The target is a DUF4143 domain-containing protein from Gammaproteobacteria, and the sequence used here may cover just one of its domains.

Target sequence: MKKFERLYEIAKVLSEKTYGFLDIKGPGIGNYATNQFIAALRAQAIEEFGEDYSERNICGPNSLAVDFYFPDEGVIVEVALGLKNPNTEYEKDILKAIMAKDLGSKVEKLVFITKPGGAKKCNQPGRIAVKQWLLSANQIEMEVLDL

The binder is a helical miniprotein of 77 residues, starting from this sequence: DLDALYELLVGIHRALAPHLTPEERPASTRRLVALAESFVAARRRATGRFTPADLAADEAFLERLRAQLEEINRENQ

Modelled complex:
Amino acid sequence: MKKFERLYEIAKVLSEKTYGFLDIKGPGIGNYATNQFIAALRAQAIEEFGEDYSERNICGPNSLAVDFYFPDEGVIVEVALGLKNPNTEYEKDILKAIMAKDLGSKVEKLVFITKPGGAKKCNQPGRIAVKQWLLSANQIEMEVLDL
Amino acid sequence: DLDALYELLVGIHRALAPHLTPEERPASTRRLVALAESFVAARRRATGRFTPADLAADEAFLERLRAQLEEINRENQ
Repeated sequence: MKKFERLYEIAKVLSEKTYGFLDIKGPGIGNYATNQFIAALRAQAIEEFGEDYSERNICGPNSLAVDFYFPDEGVIVEVALGLKNPNTEYEKDILKAIMAKDLGSKVEKLVFITKPGGAKKCNQPGRIAVKQWLLSANQIEMEVLDL
Repeated sequence: DLDALYELLVGIHRALAPHLTPEERPASTRRLVALAESFVAARRRATGRFTPADLAADEAFLERLRAQLEEINRENQ
């Protein structure tokens, strides 16, 4: 099992243990809950893998860190809980992955971990077209994993 | 490289625009331009590019991007 798949399993268990987490809505409150979720996920991932793969600054400017990066697998994982709604996380995270690859990091896959409905949103024709373009133009596969 | 960023943002918008509503297209344009502005500002800080020529080049890039995204919106009306 690859580390990003194990990370997803950990994230799924964590989301189930957090009462009402998947139902949280609205700006500000969602950001706090997201930060708490990512912090817990990071802590459990460090214990599981024996190394901190989180908050990796591989995209150039420090403010553009990726949530997780597994260099041996060539995988970036972004916890983007709001993908089912219009937002800029999708475009921003695609930009980060391409920048990391252009700067010399091994990047073969971009994985989004999102709340239920995100994968369905990303299977709409426009989002599929972006996924296909990312693969053909940049050789980066995209995968969306619902919690 | 600003040319790579331009092609990325234009590519994303060109793929999305046919599936957006008339209201969503301008909103998407604003978000992509805002992302580009953030990117350019971060690059400027990281490289120390603050000459008037540097700033003018960044502004020209952002204006060219906005114009292209707006043209894509018009093509999909």

The site on the target is mostly helical. One stretch runs from Glu91 to Asp102 and mixes charged side chains with hydrophobic ones, while another runs from Pro125 to Trp133. Loops add Pro61, Ser63, Leu64 and Thr88.

All structures and binding changes described here are computed predictions, and none has been checked by measurement. Each variant is compared with the working design, meaning the best one so far. At first that is the starting design, which has no reliably predicted position on the target.

## Leu9Gln/Ala15Asn

Two nonpolar residues in the binder's first helix, neither with known target contacts, become polar amides. In the prediction, Leu9Gln/Ala15Asn appears to impair binding. The variant cannot be placed reliably either, so no contact explains the loss.

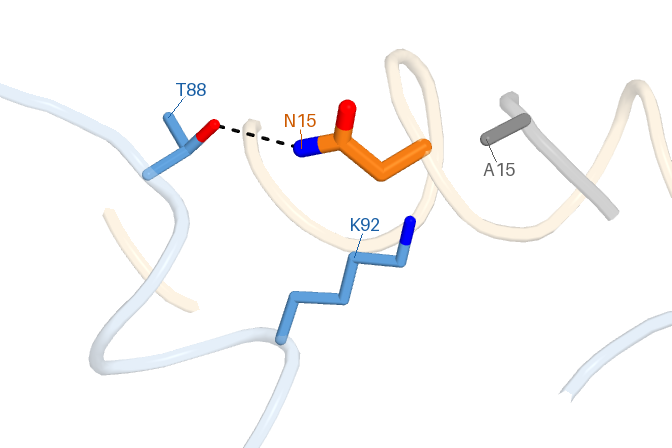
Ala15Asn near target Thr88 and Lys92, with the old binder laid onto the new pose, the old side chain in gray, the new one in orange and target residues in blue. Here and below, any dashes link polar atoms that lie close in one sampled model; the text follows the consensus of the predictions, so the two can differ.

## His19Tyr/Phe39Ile

The binder's first helix gains a larger ring at position 19, and its second loses a ring at position 39. Neither original residue has an established partner. When His19Tyr/Phe39Ile is introduced, predicted binding declines. The docking remains uncertain, as does the cause.

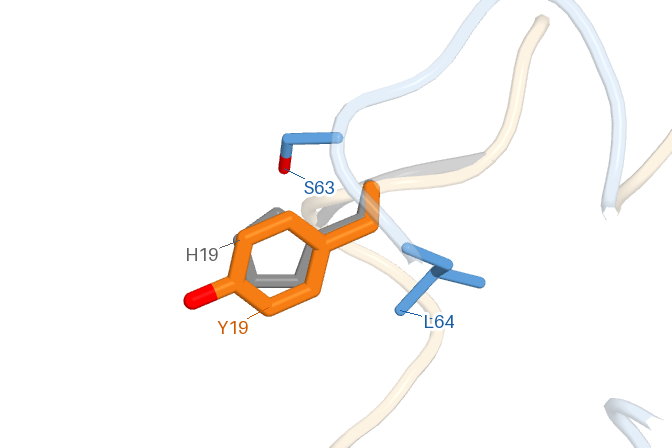
His19Tyr near target Ser63 and Leu64, with the old binder overlaid on the new pose.

## Arg31Gln/Leu35Tyr

This pair removes a positive charge and adds an aromatic ring on the binder's second helix, where contacts are unresolved. With Arg31Gln/Leu35Tyr installed, the design is expected to be an inferior binder. There is no trustworthy complex to show why.

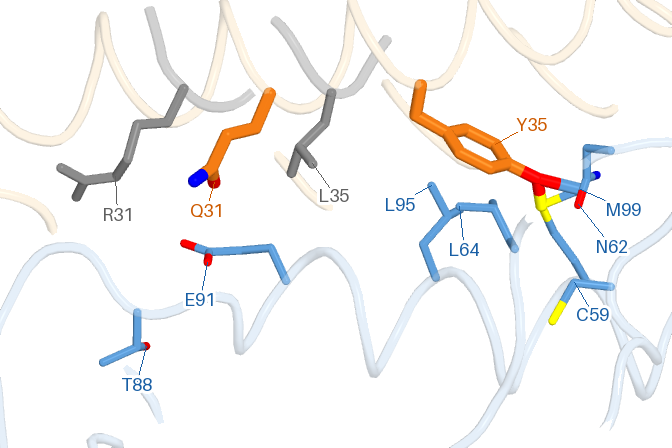
Arg31Gln and Leu35Tyr with target residues including Leu64, Thr88, Glu91 and Leu95.

## Leu9Gln/Ser38Glu

Glutamine returns at binder position 9, now with a negative charge replacing Ser38 in the second helix. What the old residues touch is unknown. Predicted binding goes down, again without a settled pose. Both variants containing Gln9 fare worse, which may reflect a need for leucine, but neither tests it alone.

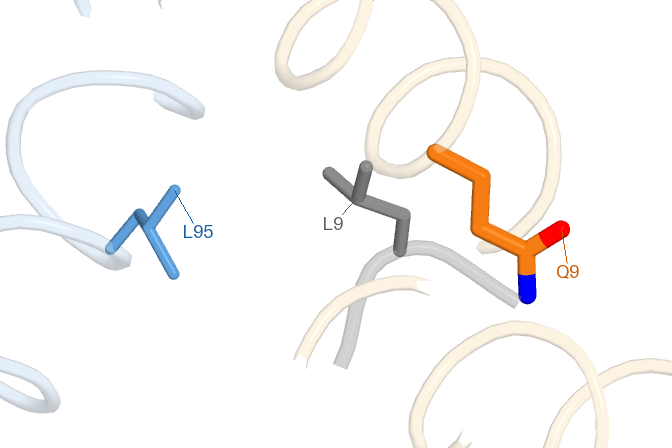
Leu9Gln beside target Leu95.

## Leu35Lys/Arg43Lys

Two second-helix residues with no assigned contacts become lysine, adding a charge at binder position 35 and preserving one at 43. In the Leu35Lys/Arg43Lys variant, modelled recognition of the target is poorer. The structure is too uncertain to suggest a reason.

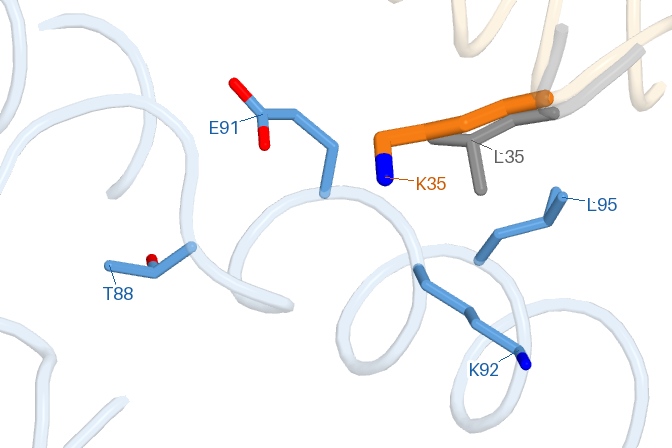
Leu35Lys with target Thr88, Glu91, Lys92 and Leu95.

## Arg31Glu

A single substitution reverses the charge of binder Arg31, whose partners are still undefined. Arg31Glu appears to weaken predicted binding. The loss belongs to this one change, although no dependable pose links it to a particular target charge.

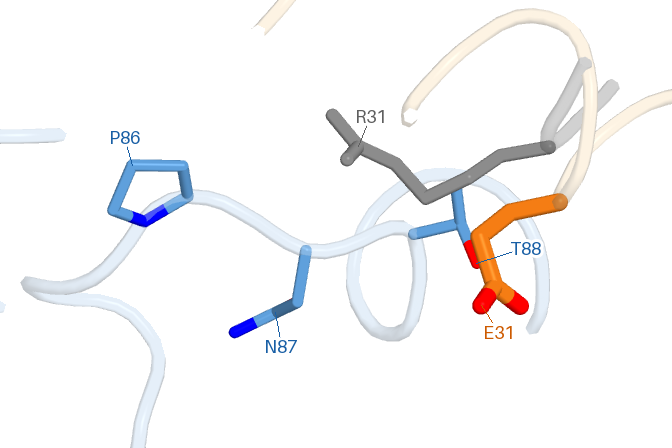
Arg31Glu with target Pro86, Asn87 and Thr88.

## Arg31Thr

The same arginine now becomes a short, neutral threonine. When Arg31Thr enters the working design, computed binding declines. Threonine generally suits helices less well than arginine, but with the docking unresolved, that is only a possible explanation.

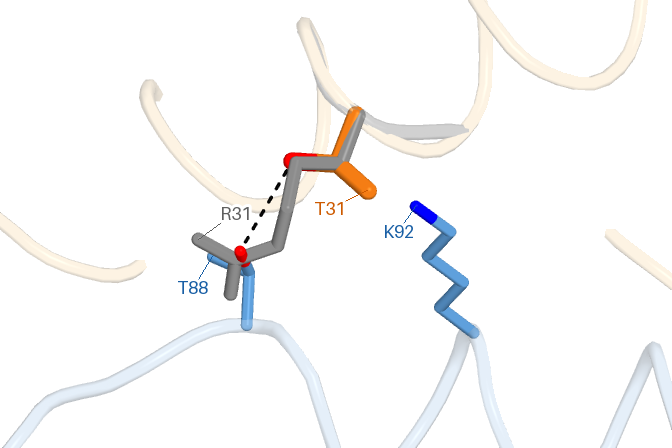
Arg31Thr near target Thr88 and Lys92, with the old binder overlaid on the new pose.

## Leu35Lys/Phe39Ile

Two earlier substitutions meet on the binder's second helix, replacing hydrophobic residues whose contacts remain unknown. With Leu35Lys/Phe39Ile in place, the binder is predicted to be inferior. No reliable contacts account for this, and the starting sequence is still the working design.

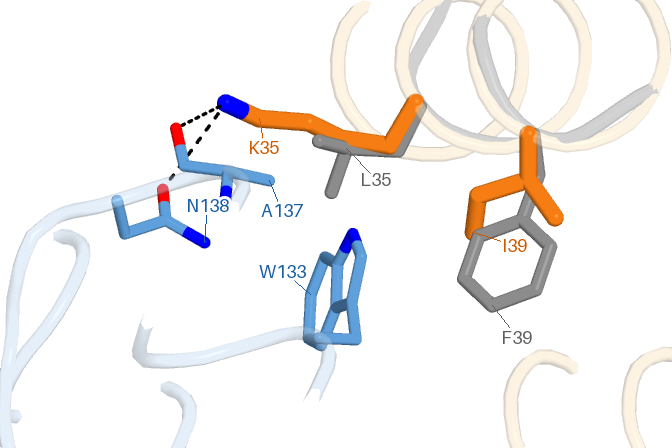
Leu35Lys and Phe39Ile near target Trp133, Ala137 and Asn138, with the old binder overlaid on the new pose.

## Asp1Gly/Leu16Glu

The binder loses an acidic side chain at its N-terminus and gains one in its first helix. Neither Asp1 nor Leu16 has a defined partner beforehand. Predicted binding goes up, and Asp1Gly/Leu16Glu becomes the working design.

The binder now has a credible pose. Gly1 makes no lasting target contact, whereas Glu16 rests against target Gly126 and Val130 and forms a salt bridge with Arg127. That pairing may help orient the helix, despite the nearby negative charge of target Glu91. Glu16 offers the more visible explanation, but the two substitutions are not tested separately.

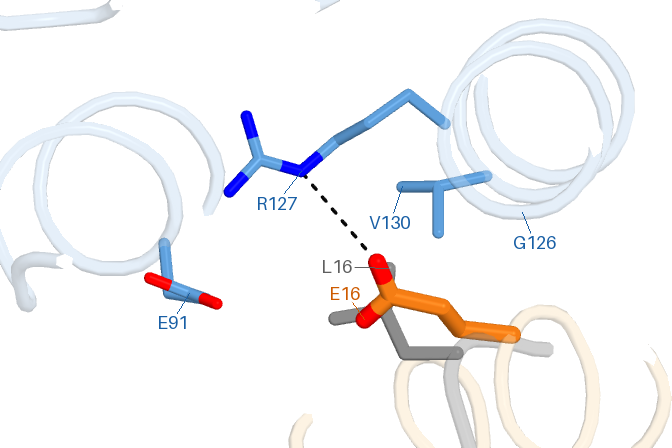
Leu16Glu with target Glu91, Gly126, Arg127 and Val130.

## Leu8Ala

Binder Leu8, in the first helix, lies against target Leu95 and Ile98. Alanine trims it to a methyl group. In the Leu8Ala variant, predicted recognition is far better, and the substitution is carried forward.

Ala8 touches only Ile98, but contacts appear elsewhere: binder Ile12 reaches target Ile94, and binder Phe39 reaches target Lys92. Binder Arg31 meanwhile loses touch with target Asn87. A likely reading is that leucine is too bulky here, and a smaller side chain lets both helices settle more snugly.

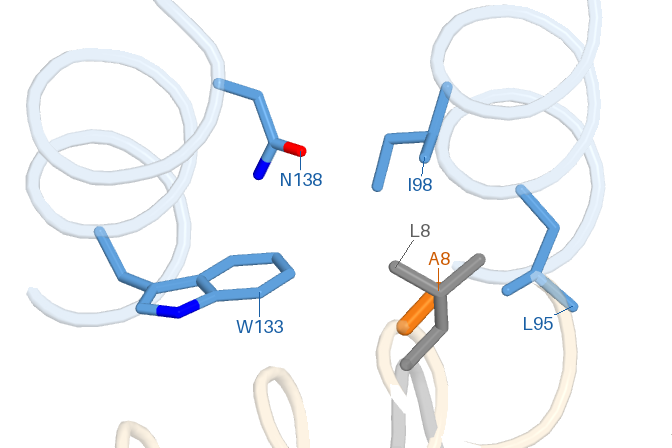
Leu8Ala with target Leu95, Ile98, Trp133 and Asn138.

## Ala15Asn/Leu32Ile

Binder Ala15 sits against target Ala129, Val130 and Trp133, while Leu32 in the second helix leans on target Glu91. One becomes larger and polar, and the other branches closer to the backbone. Ala15Asn/Leu32Ile appears to impair modelled binding and is set aside.

Asn15 keeps the same neighbors, which may mean partly burying an amide against a nonpolar surface. Ile32 has no consistent contact, and binder Ile12 loses target Val130. Binder Arg31 regains target Asn87 but also approaches the similarly charged Arg127. Either substitution could be responsible.

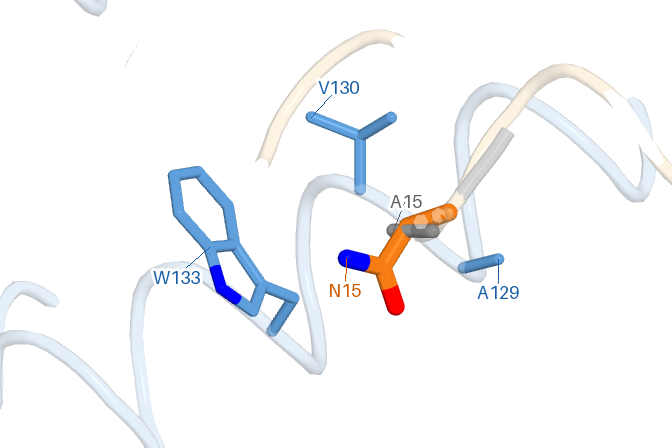
Ala15Asn with target Ala129, Val130 and Trp133.

## Arg31Thr in a new background

In the current working design, binder Arg31 touches target Thr88 and forms a salt bridge with Glu91. When Arg31Thr is introduced this time, predicted binding holds roughly steady, and the working design stays as it is.

Thr31 keeps the Thr88 contact but gives up the salt bridge, and binder Phe39 loses target Lys92. The bridge may therefore add little overall, as is common for charge pairs near water. The same substitution is unfavorable in the starting design, so its effect depends on the surrounding sequence.

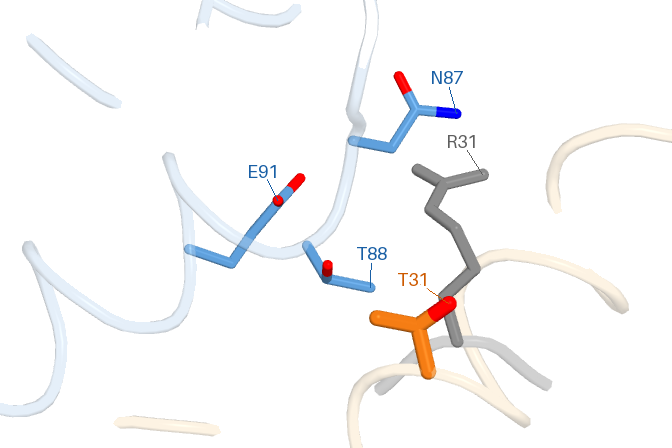
Arg31Thr with target Asn87, Thr88 and Glu91.

## Leu9Val/Arg43Tyr

Binder Leu9 presses against target Leu95, and binder Arg43 meets target Asn62. With Leu9Val/Arg43Tyr installed, the design is expected to bind less well, so it is not kept.

The binder adopts a different pose, in which Val9 only grazes Leu95 and Tyr43 lies against target Gly126, in another part of the site. Shortening residue 9 may loosen a useful hydrophobic contact, or tyrosine may favor the alternative arrangement.

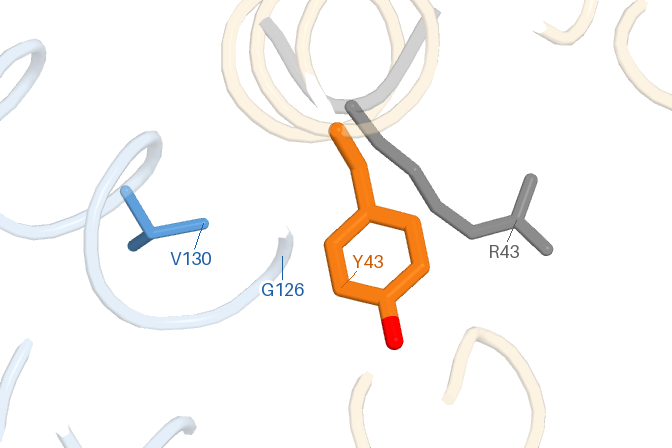
Arg43Tyr near target Gly126 and Val130, with the old binder overlaid on the new pose.

## Ala15Gly/Arg43Leu

This variant removes the methyl group that binder Ala15 sets against target Ala129, Val130 and Trp133, and puts leucine in place of Arg43 beside target Asn62. Predicted binding goes down sharply, and both changes are dropped.

Gly15 merely brushes target Gly126, Ala129 and Val130. Nearby, binder Ile12 loses Trp133 and binder Glu16 loses Gly126. There are gains too: Leu43 meets target Pro61 and Met99, binder Ala42 meets Pro61 and Leu64, and the backbone of binder Gly1 hydrogen-bonds to target Asp102. Glycine could outweigh these by leaving a gap and destabilizing the helix, although Leu43 may share the blame.

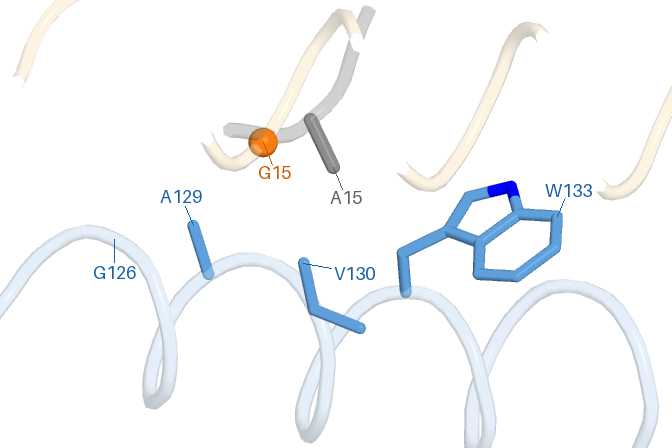
Ala15Gly with target Gly126, Ala129, Val130 and Trp133.

## Arg31Asn/Arg45Glu

Two arginines leave the binder's second helix. Arg31 contacts target Thr88 and pairs with Glu91, while Arg45 has no regular target partner. In the Arg31Asn/Arg45Glu variant, computed recognition is better, making this the working design.

Asn31 stays against Thr88 without the salt bridge, and Glu45 makes no persistent contact. Elsewhere, binder Leu35 gains Thr88, and binder Ala42 gains target Pro61 and Leu64, suggesting that the helix sits better against the loops. Removing Arg31 is probably not sufficient by itself, since threonine brings no gain. Asparagine's shape, the charge reversal at position 45, or both may matter.

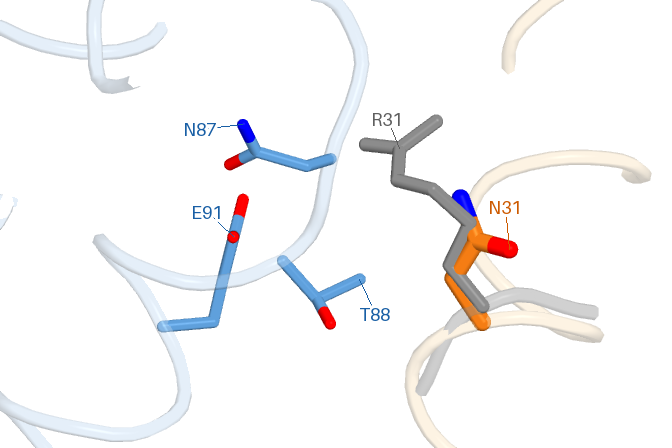
Arg31Asn with target Asn87, Thr88 and Glu91.

## His19Asp

Binder His19, toward the end of the first helix, rests on target Pro125 and Gly126. Aspartate replaces its ring with a short acidic group. His19Asp appears to impair predicted binding severely and is not retained.

Asp19 keeps both contacts and even adds a hydrogen bond to the backbone of Gly126. However, binder Ile12 loses target Val130, and binder Asn31 and Leu35 both lose target Thr88. The new bond probably cannot repay the looser packing and the cost of drawing a charge out of water.

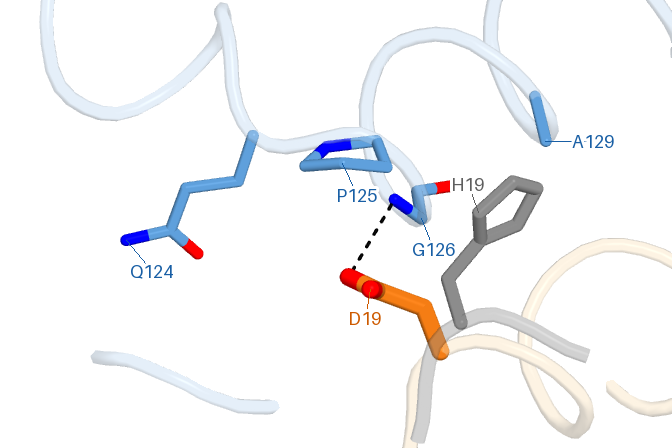
His19Asp with target Gln124, Pro125, Gly126 and Ala129.

## What this target wants from a binder

The best design overall carries Asp1Gly/Leu8Ala/Leu16Glu/Arg31Asn/Arg45Glu. It has a confidently modelled interface and is predicted to bind far better than the starting design.

Final sequence: GLDALYEALVGIHRAEAPHLTPEERPASTRNLVALAESFVAARREATGRFTPADLAADEAFLERLRAQLEEINRENQ

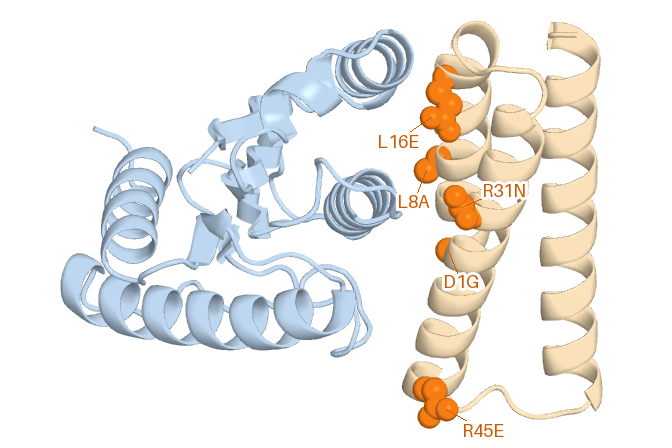
The whole final complex, with the target in pale blue, the binder in pale orange and side chains that differ from the start as orange spheres.

The predictions favor two helices presenting a largely hydrophobic face around target Leu95. From the binder's first helix, Leu5, Leu9 and Ile12 all touch it, with Ile12 also reaching target Ile94, Val130 and Trp133. From the second, Leu35 and Phe39 cover target Leu95 and Lys92, while binder Ala42 and Ala46 meet target Pro61.

Side-chain size appears to matter. Alanine in place of leucine at binder position 8, facing target Ile98, gives the clearest gain from a single substitution. Alanine also looks suited to position 15, against target Trp133, although its alternatives are tested only in pairs. At position 19, histidine is strongly favored over aspartate.

Among the binder's polar positions, the favored design has glutamate at 16 and asparagine at 31, each introduced with a second change. Glu16 still lies against target Gly126 and Val130 in the final model, but its earlier salt bridge to Arg127 is no longer evident. Position 31 touches target Thr88 and does not seem to need a positive charge in this background.

The predictions argue against restoring leucine at binder position 8 or placing aspartate at 19. More tentatively, they discourage glycine or asparagine at 15 and the replacements tried for Leu9, Leu32, Leu35 and Phe39. Overall, they favor close nonpolar packing along both helices over any single salt bridge or hydrogen bond.